User: What surface does this nanobody cover on its target, a DUF721 domain-containing protein from Barnesiella?

Target sequence: MQRKETQSIGDILDEILQTQKLDIGLDGARARQAWQETMGEVVAQYTEQLSYEKGTLIVTLTSAILRNELFMCRSQIIQKLNDKIGRQTIQNIIFK

Starting nanobody: EVQLVESGGGLVQAGGSLRLSCVASGITSNPKVAAWYRQPPGNERDWVATIMRDLPMYADSVKGRFTVSRDNAKNTLYLQMNSLEPEDTATYYCWDPLRRIWGQGTLVTVSS

Co-folded model of the target and the binder:
């Protein structure tokens, strides 16, 4: 016998948790894509690695001098990346 | 032989405006990342503005008063400085961080 769909409090909580997991995964992809689109091809060529964890974008650059230049602009970079994403995804950037 | 050459500095009264130019020579295209720095008399070099492609960014002290821009056809970077104050007095340098090249600087003096 096939059960009709019912939503318990447990089902609703599971759906919320699954949506949060998808948003967290999408936030990382959104942050990485926003970096490429906002910073341009040349800066992207100097970007060795991008990772995103709980609001922090971690950027590994192959040029220490470019890294220092971007650090001076850090708060504005955060603002422009979040504007591109359309939500407050990035709280902080760490340049390595 | 890539060079950055600033021009447009001079003496200006407080409240006035000045436009600095930075011409890149010895390359076929404008630097994709370029910046303006300034060194007040007796002080260290301070960041003023950076432009990455079409993305300008500014130090808090100049935000709203200064505008950085570029003309790729002329391999030229500009700094438009409005509402100048005596504390803006400095030698202004353009900087290419990817090529690690500084210009020689242009002096801006703002009198009260």
């Amino acid at each position: 016998m096939q059960r009709k769909e019912t939503q318990s409090i447990g089902d609703i909580l599971d759906e919320i948790l699954q949506t949060q997991k998808l948003d967290i995964g999408l936030d990382g992809a959104r942050a990485r894509q926003a970096w490429q689109e906002t910073m341009g091809e040349v800066v992207a060529q100097y970007t060795e690695q991008l990772s995103y964890e709980k609001g922090t974008l971690i950027v590994t650059l192959t040029s220490a001098i470019l890294r220092n230049e971007l650090f001076m602009c850090r708060s504005q970079i955060i603002q422009k990346l979040n504007d591109k994403i359309g939500r407050q995804t990035i709280q902080n950037i760490i340049f390595k | 032989e890539v060079q950055l050459v600033e021009s447009g500095g001079g003496l200006v009264q407080a409240g006035g405006s000045l436009r600095l130019s930075c011409v890149a020579s010895g390359i076929t295209s404008n630097p994709k990342v370029a910046a303006w720095y300034r060194q007040p008399p007796g002080n260290e070099r301070d960041w003023v503005a950076t432009i990455m492609r079409d993305l300008p960014m500014y130090a808090d002290s100049v935000k709203g008063r200064f505008t950085v821009s570029r003309d790729n056809a002329k391999n030229t970077l500009y700094l438009q400085m409005n509402s100048l104050e005596p504390e803006d007095t400095a030698t202004y340098y353009c900087w290419d961080p990817l090529r690690r090249i500084w210009g020689q600087g242009t002096l801006v003096t703002v009198s009260s």

Model: It covers a mostly helical patch, spanning target residues Glu37 to Tyr46 and Ile65 to Lys80. Hydrophobic side chains such as Val42, Leu66 and Ile77 lie alongside polar Glu69 and Gln76. Numbering runs sequentially along each chain, without an antibody scheme. All structures here are predicted, and the outcomes are computed from their interfaces rather than measured.

User: What does Met57Lys + Pro97Ile do to the binder?

Model: This variant scores far below the starting design. Originally, Met57 in CDR2 rests against the target's Cys73, Gln76 and Ile77, while Pro97 in CDR3 only grazes Ile65 and Glu69. The variant has no reliable predicted placement. A charge beside Ile77 may be costly, but either mutation could be responsible.

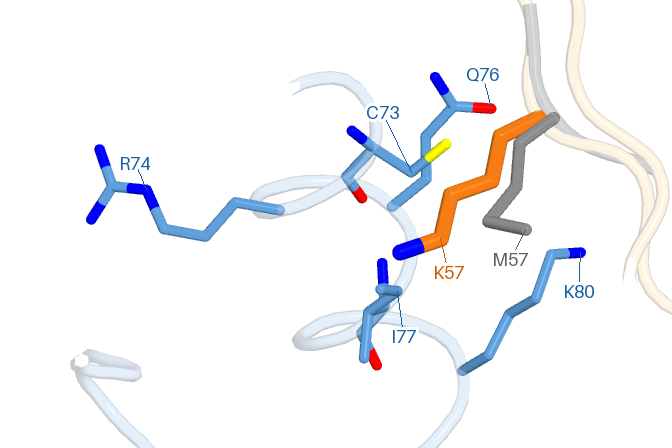
Met57Lys is overlaid on the earlier pose near target Cys73, Gln76 and Ile77, with the old side chain gray, the new one orange and target residues blue. Here and below, any dashes link polar atoms that lie close in one sampled model; the discussion ignores those that don't recur across predictions.

User: And Trp95Asn?

Model: It also falls far below the start. The binder's Trp95, in CDR3, lies against target Ile65 and hydrogen-bonds to Glu69. With asparagine, the binding mode becomes uncertain. Asparagine can donate a hydrogen bond, but probably lacks the reach and broad surface of the indole ring.

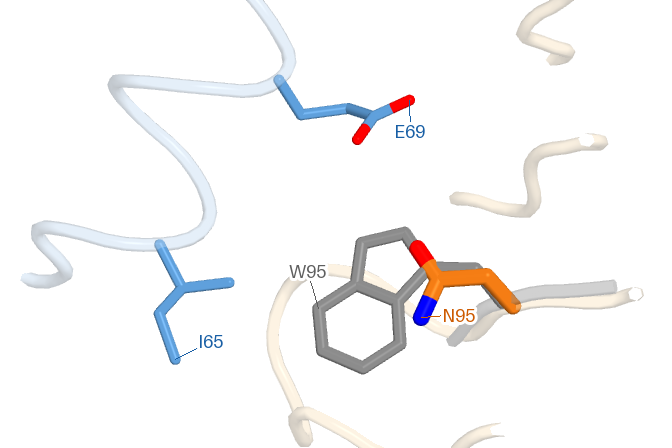
Trp95Asn is overlaid on the earlier pose beside target Ile65 and Glu69.

User: How does Met52Tyr + Arg100Val fare?

Model: The pair scores below the start. Met52 in CDR2 touches target Met39 and Leu70, and Arg100 in CDR3 leans on Ile65. No dependable pose emerges, so I can only suggest that tyrosine is too bulky or valine too short.

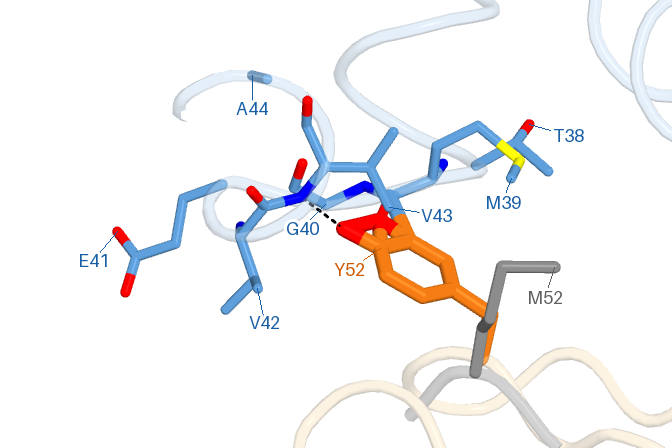
Met52Tyr is shown near target Met39, Val42 and Val43.

User: What about Pro97Leu alone?

Model: Leucine puts the design below the start. Proline's light touch on target Ile65 and Glu69 gives way to an uncertain pose. Leucine's shape may not suit this spot, though the contacts cannot establish that.

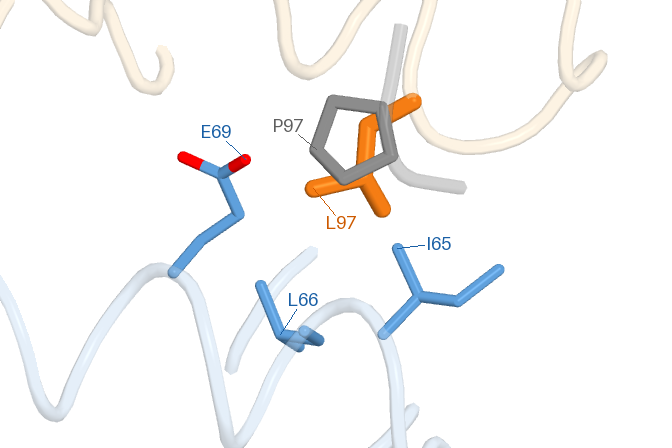
Pro97Leu is shown with target Ile65, Leu66 and Glu69.

User: What happens with Lys32Asp?

Model: It scores above the start and becomes the best design so far. This CDR1 position contacts target Val42 both before and after, so the contacts leave the gain unexplained. A shorter side chain or the reversed charge may suit the local environment.

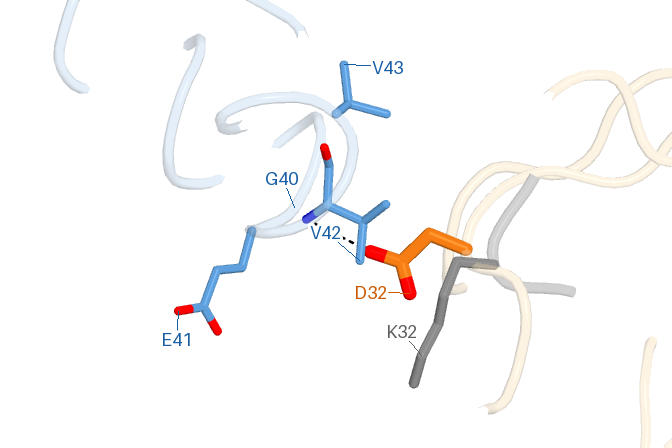
Lys32Asp is shown beside target Glu41, Val42 and Val43.

User: Keeping Asp32, what does Val33Trp + Arg53Leu give?

Model: The result is far below the best design so far. In CDR1, Trp33 keeps valine's contact with target Leu66 and adds Glu69. In CDR2, Arg53 rested on Gly40, whereas leucine just brushes Met39 and Gly40. The binder's Leu98 gains Val42, but its Thr50 stops packing against Glu69 and Cys73. The large ring may be displacing its neighbors, although the loss of arginine could also matter.

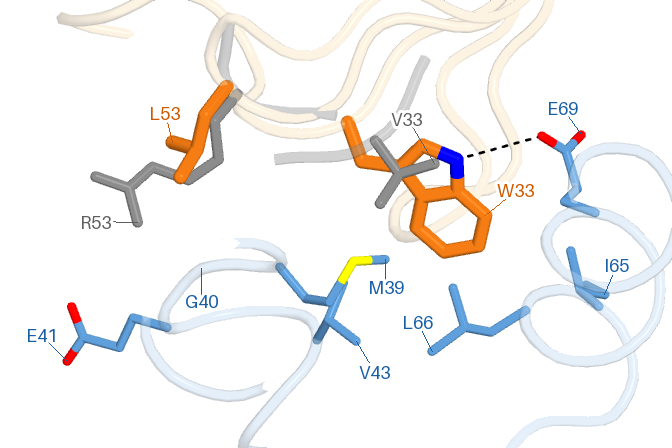
Val33Trp + Arg53Leu is shown with target Met39, Gly40, Leu66 and Glu69.

User: And Asp32Glu + Tyr58Met?

Model: This variant scores about level with the best design so far, so neither mutation is kept. Glu32 still touches target Val42 and adds a hydrogen bond to its backbone, while the binder's Val33 loses Leu66. Position 58 in CDR2 bonds to target Gln76 through its own backbone, which methionine does just as tyrosine did.

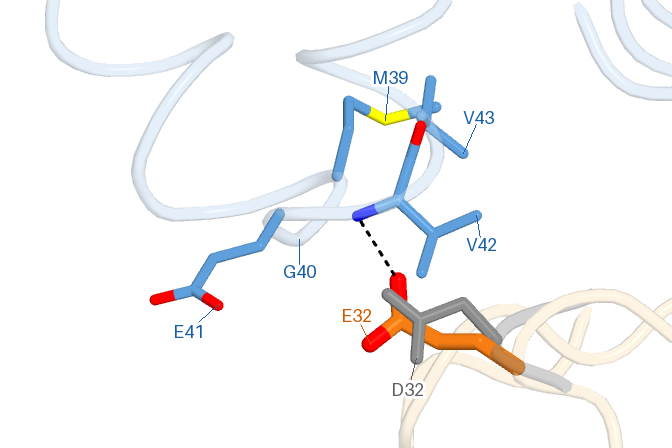
Asp32Glu is shown near target Gly40, Glu41 and Val42.

User: How about Asp32Tyr + Met52Val?

Model: Together they land far below the best design so far. Asp32 contacted target Val42, and Met52 reached Met39 and Leu70, but the variant cannot be placed with confidence. Swapping a small acid for a ring could be disruptive, as could shortening methionine; this pair cannot separate the two.

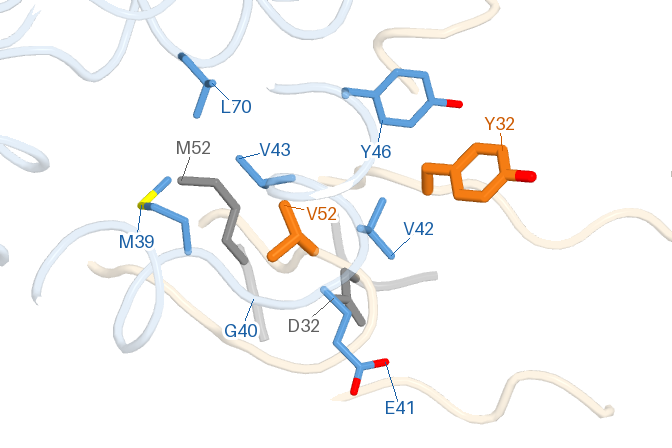
Asp32Tyr + Met52Val is shown with target Met39, Val42 and Leu70.

User: What comes of Met57Phe + Pro97Val?

Model: It scores above the best design so far, and both mutations carry forward. Phe57 retains target Cys73, Gln76 and Ile77 and extends to Lys80, whose hydrocarbon stem can rest against a ring. Val97 sits firmly on Ile65 and Glu69, which proline only skimmed. The binder's Met52 loses Met39. Fuller packing at either mutated site could explain the gain.

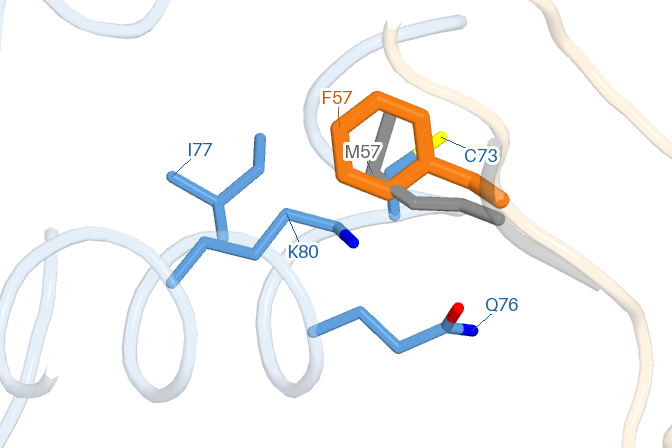
Met57Phe is shown against target Cys73, Gln76, Ile77 and Lys80.

User: On that background, what does Val33Ile + Met52Val do?

Model: This pair rises above the best design so far and replaces it. Ile33 stays on target Leu66, while position 52 trades Leu70 for Met39. The binder's Val97 gains Leu66, and framework Tyr37 gains packing against Glu69. Compact, branched side chains may let the surfaces settle together. Val52 is evidently acceptable here, which casts suspicion on Tyr32 in the earlier pairing, although the background differs.

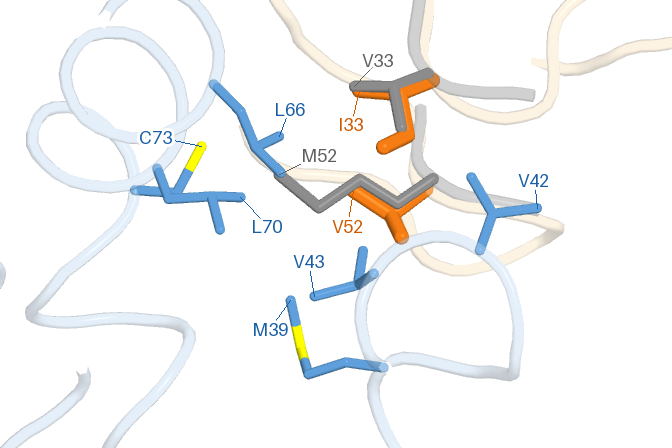
Val33Ile + Met52Val is shown with target Met39, Leu66 and Leu70.

User: Does Leu98Ile change anything?

Model: It roughly ties with the best design so far, and leucine stays. This CDR3 position keeps target Tyr46 and exchanges Leu66 for Val42, apparently one hydrophobic contact for a comparable one.

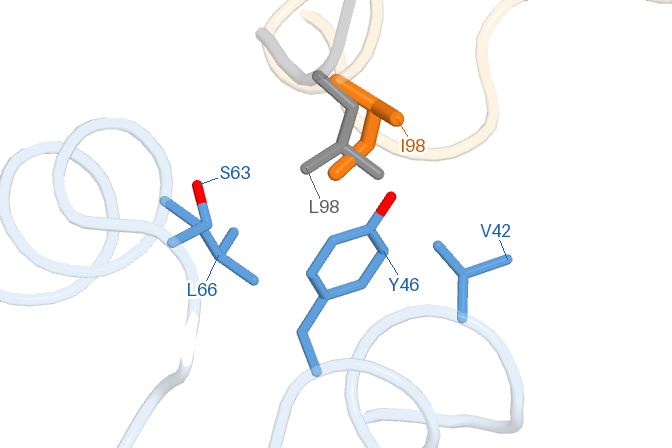
Leu98Ile is shown among target Val42, Tyr46 and Leu66.

User: What about Thr50Ile + Arg100Lys?

Model: That variant scores below the best design so far. Thr50 in CDR2 hydrogen-bonds to target Glu69 and nestles against it and Cys73; isoleucine keeps only the packing on Glu69. Lys100 touches Ile65 as arginine did. Taking a hydroxyl partner from the glutamate is the likelier cost, though it is not isolated.

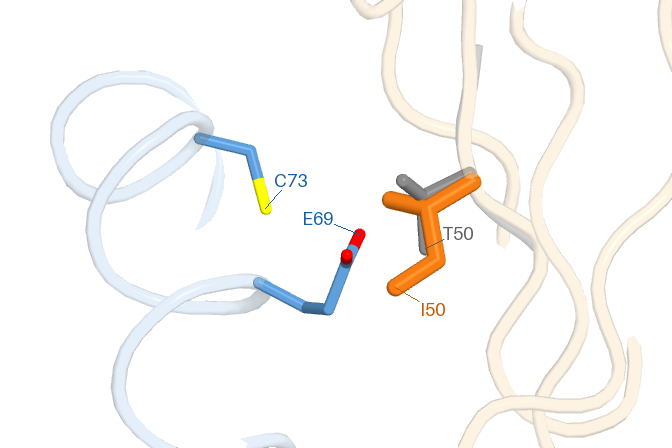
Thr50Ile is shown beside target Glu69 and Cys73.

User: And Arg53Lys + Leu98Gly?

Model: These also come in below the best design so far. Lys53 has no lasting contact where arginine met target Gly40. Gly98 gives up Leu66 and scarcely reaches Tyr46, as expected without a side chain. The binder's Ile33 picks up Val42, apparently too little to compensate.

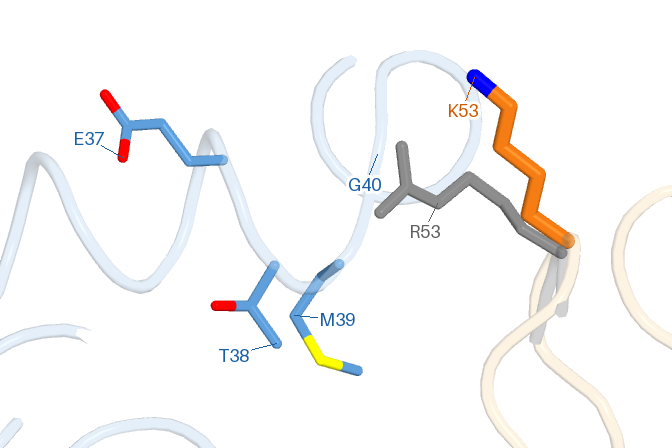
Arg53Lys is shown near target Thr38, Met39 and Gly40.

User: How does Phe57Leu + Tyr58Val compare?

Model: It scores below the best design so far. Leu57 holds target Cys73, Gln76 and Ile77 but loses Lys80, while Val58 preserves the backbone bond to Gln76. The binder's Leu98 also loses Leu66. Elsewhere, its Trp47 gains Gln76, and its Asp60 and Lys63 hydrogen-bond to Gln76 and Gln79, respectively. These additions seem not to offset the lost packing.

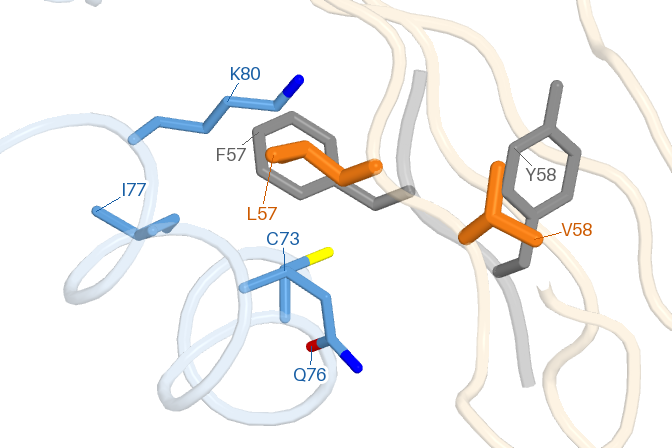
Phe57Leu + Tyr58Val is shown with target Cys73, Gln76, Ile77 and Lys80.

User: What is the effect of Val97Gly + Arg100Asp?

Model: The design drops far below the best design so far. Valine covered target Ile65, Leu66 and Glu69, whereas glycine only grazes Ile65. Asp100 still meets Ile65, and the binder's Trp95 gains packing on Glu69. Glycine probably leaves a gap and loosens the loop, and the new negative charge may contribute.

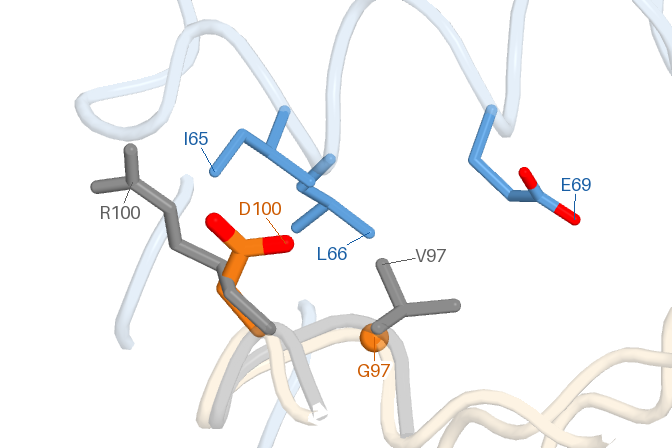
Val97Gly + Arg100Asp is shown with target Ile65, Leu66 and Glu69.

User: And Leu55Gln + Phe57Thr?

Model: This variant scores far below the best design so far. Leu55 in CDR2 lay against target Thr38 and Lys80; glutamine replaces that with a hydrogen bond to Lys80, which the binder's Pro56 backbone also engages. Thr57 keeps Cys73 and Gln76 but loses Ile77 and Lys80. Hydrogen bonds to a lysine, which water can also supply, seem a poor substitute for hydrophobic cover.

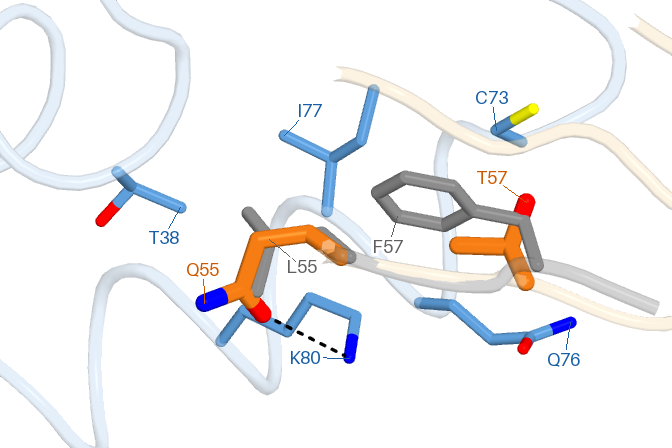
Leu55Gln + Phe57Thr is shown with target Thr38, Ile77 and Lys80.

User: What does Phe57Gln + Leu98Tyr give?

Model: It ends up far below the best design so far. Phe57 spanned target Cys73, Gln76, Ile77 and Lys80, and Leu98 touched Tyr46 and Leu66; the variant has no trustworthy pose. Glutamine may be too polar for its site, or tyrosine too large.

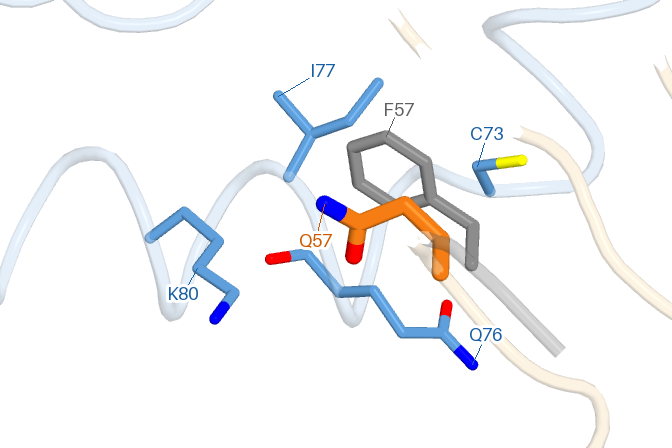
Phe57Gln is shown near target Cys73, Gln76, Ile77 and Lys80.

User: How about Val52Tyr + Val97Tyr?

Model: The pair scores far below the best design so far. The valines fitted against target Met39 and against Ile65, Leu66 and Glu69, respectively. With tyrosines, the prediction settles on no clear arrangement. Crowding is plausible, and would fit the earlier Tyr52 variant.

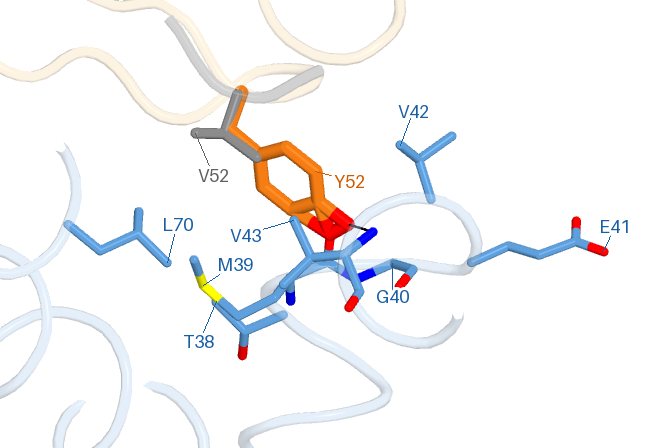
Val52Tyr is shown among target Met39, Val43 and Leu70.

User: Which design comes out best overall?

Model: The one carrying Lys32Asp + Val33Ile + Met52Val + Met57Phe + Pro97Val. It scores far above the start and has a confidently predicted interface.

Final nanobody: EVQLVESGGGLVQAGGSLRLSCVASGITSNPDIAAWYRQPPGNERDWVATIVRDLPFYADSVKGRFTVSRDNAKNTLYLQMNSLEPEDTATYYCWDVLRRIWGQGTLVTVSS

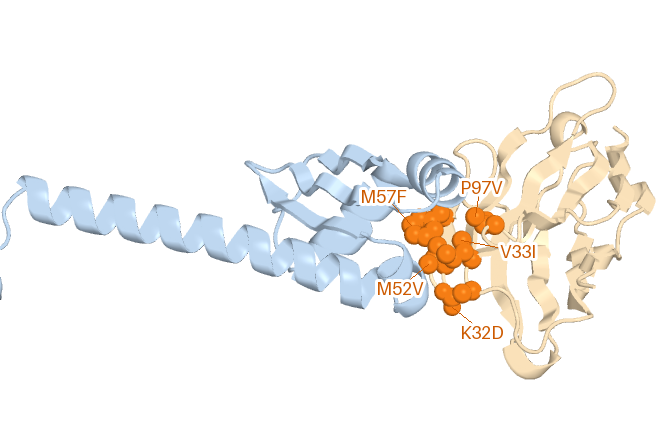
The final complex shows the target in pale blue and the binder in pale orange, with side chains that differ from the start as orange spheres.

User: So what does this target want from a binder?

Model: The predictions favor close hydrophobic packing around a polar anchor, though most mutations come in pairs, leaving individual credit uncertain. The anchor is target Glu69, hydrogen-bonded by the binder's Tyr37 and Thr50, with framework Trp47 covering nearby Met72 and Cys73.

Toward target Ile77 and Lys80, they favor an aromatic Phe57 alongside Leu55. Across Met39, Ile65 and Leu66, they favor compact, branched Val52, Val97 and Ile33. Position 98 accepts leucine or isoleucine against Tyr46, and an acidic residue suits position 32 beside Val42. Position 58 contacts Gln76 through its backbone and can accept methionine. Trp95 is worth keeping, and no variant replacing Arg53 or Arg100 matches its parent.

The predictions argue against large rings at binder positions 32, 33, 52 and 97, leucine at 97, glycine at 97 or 98, and polar replacements at 55 or 57, even when these bring new hydrogen bonds.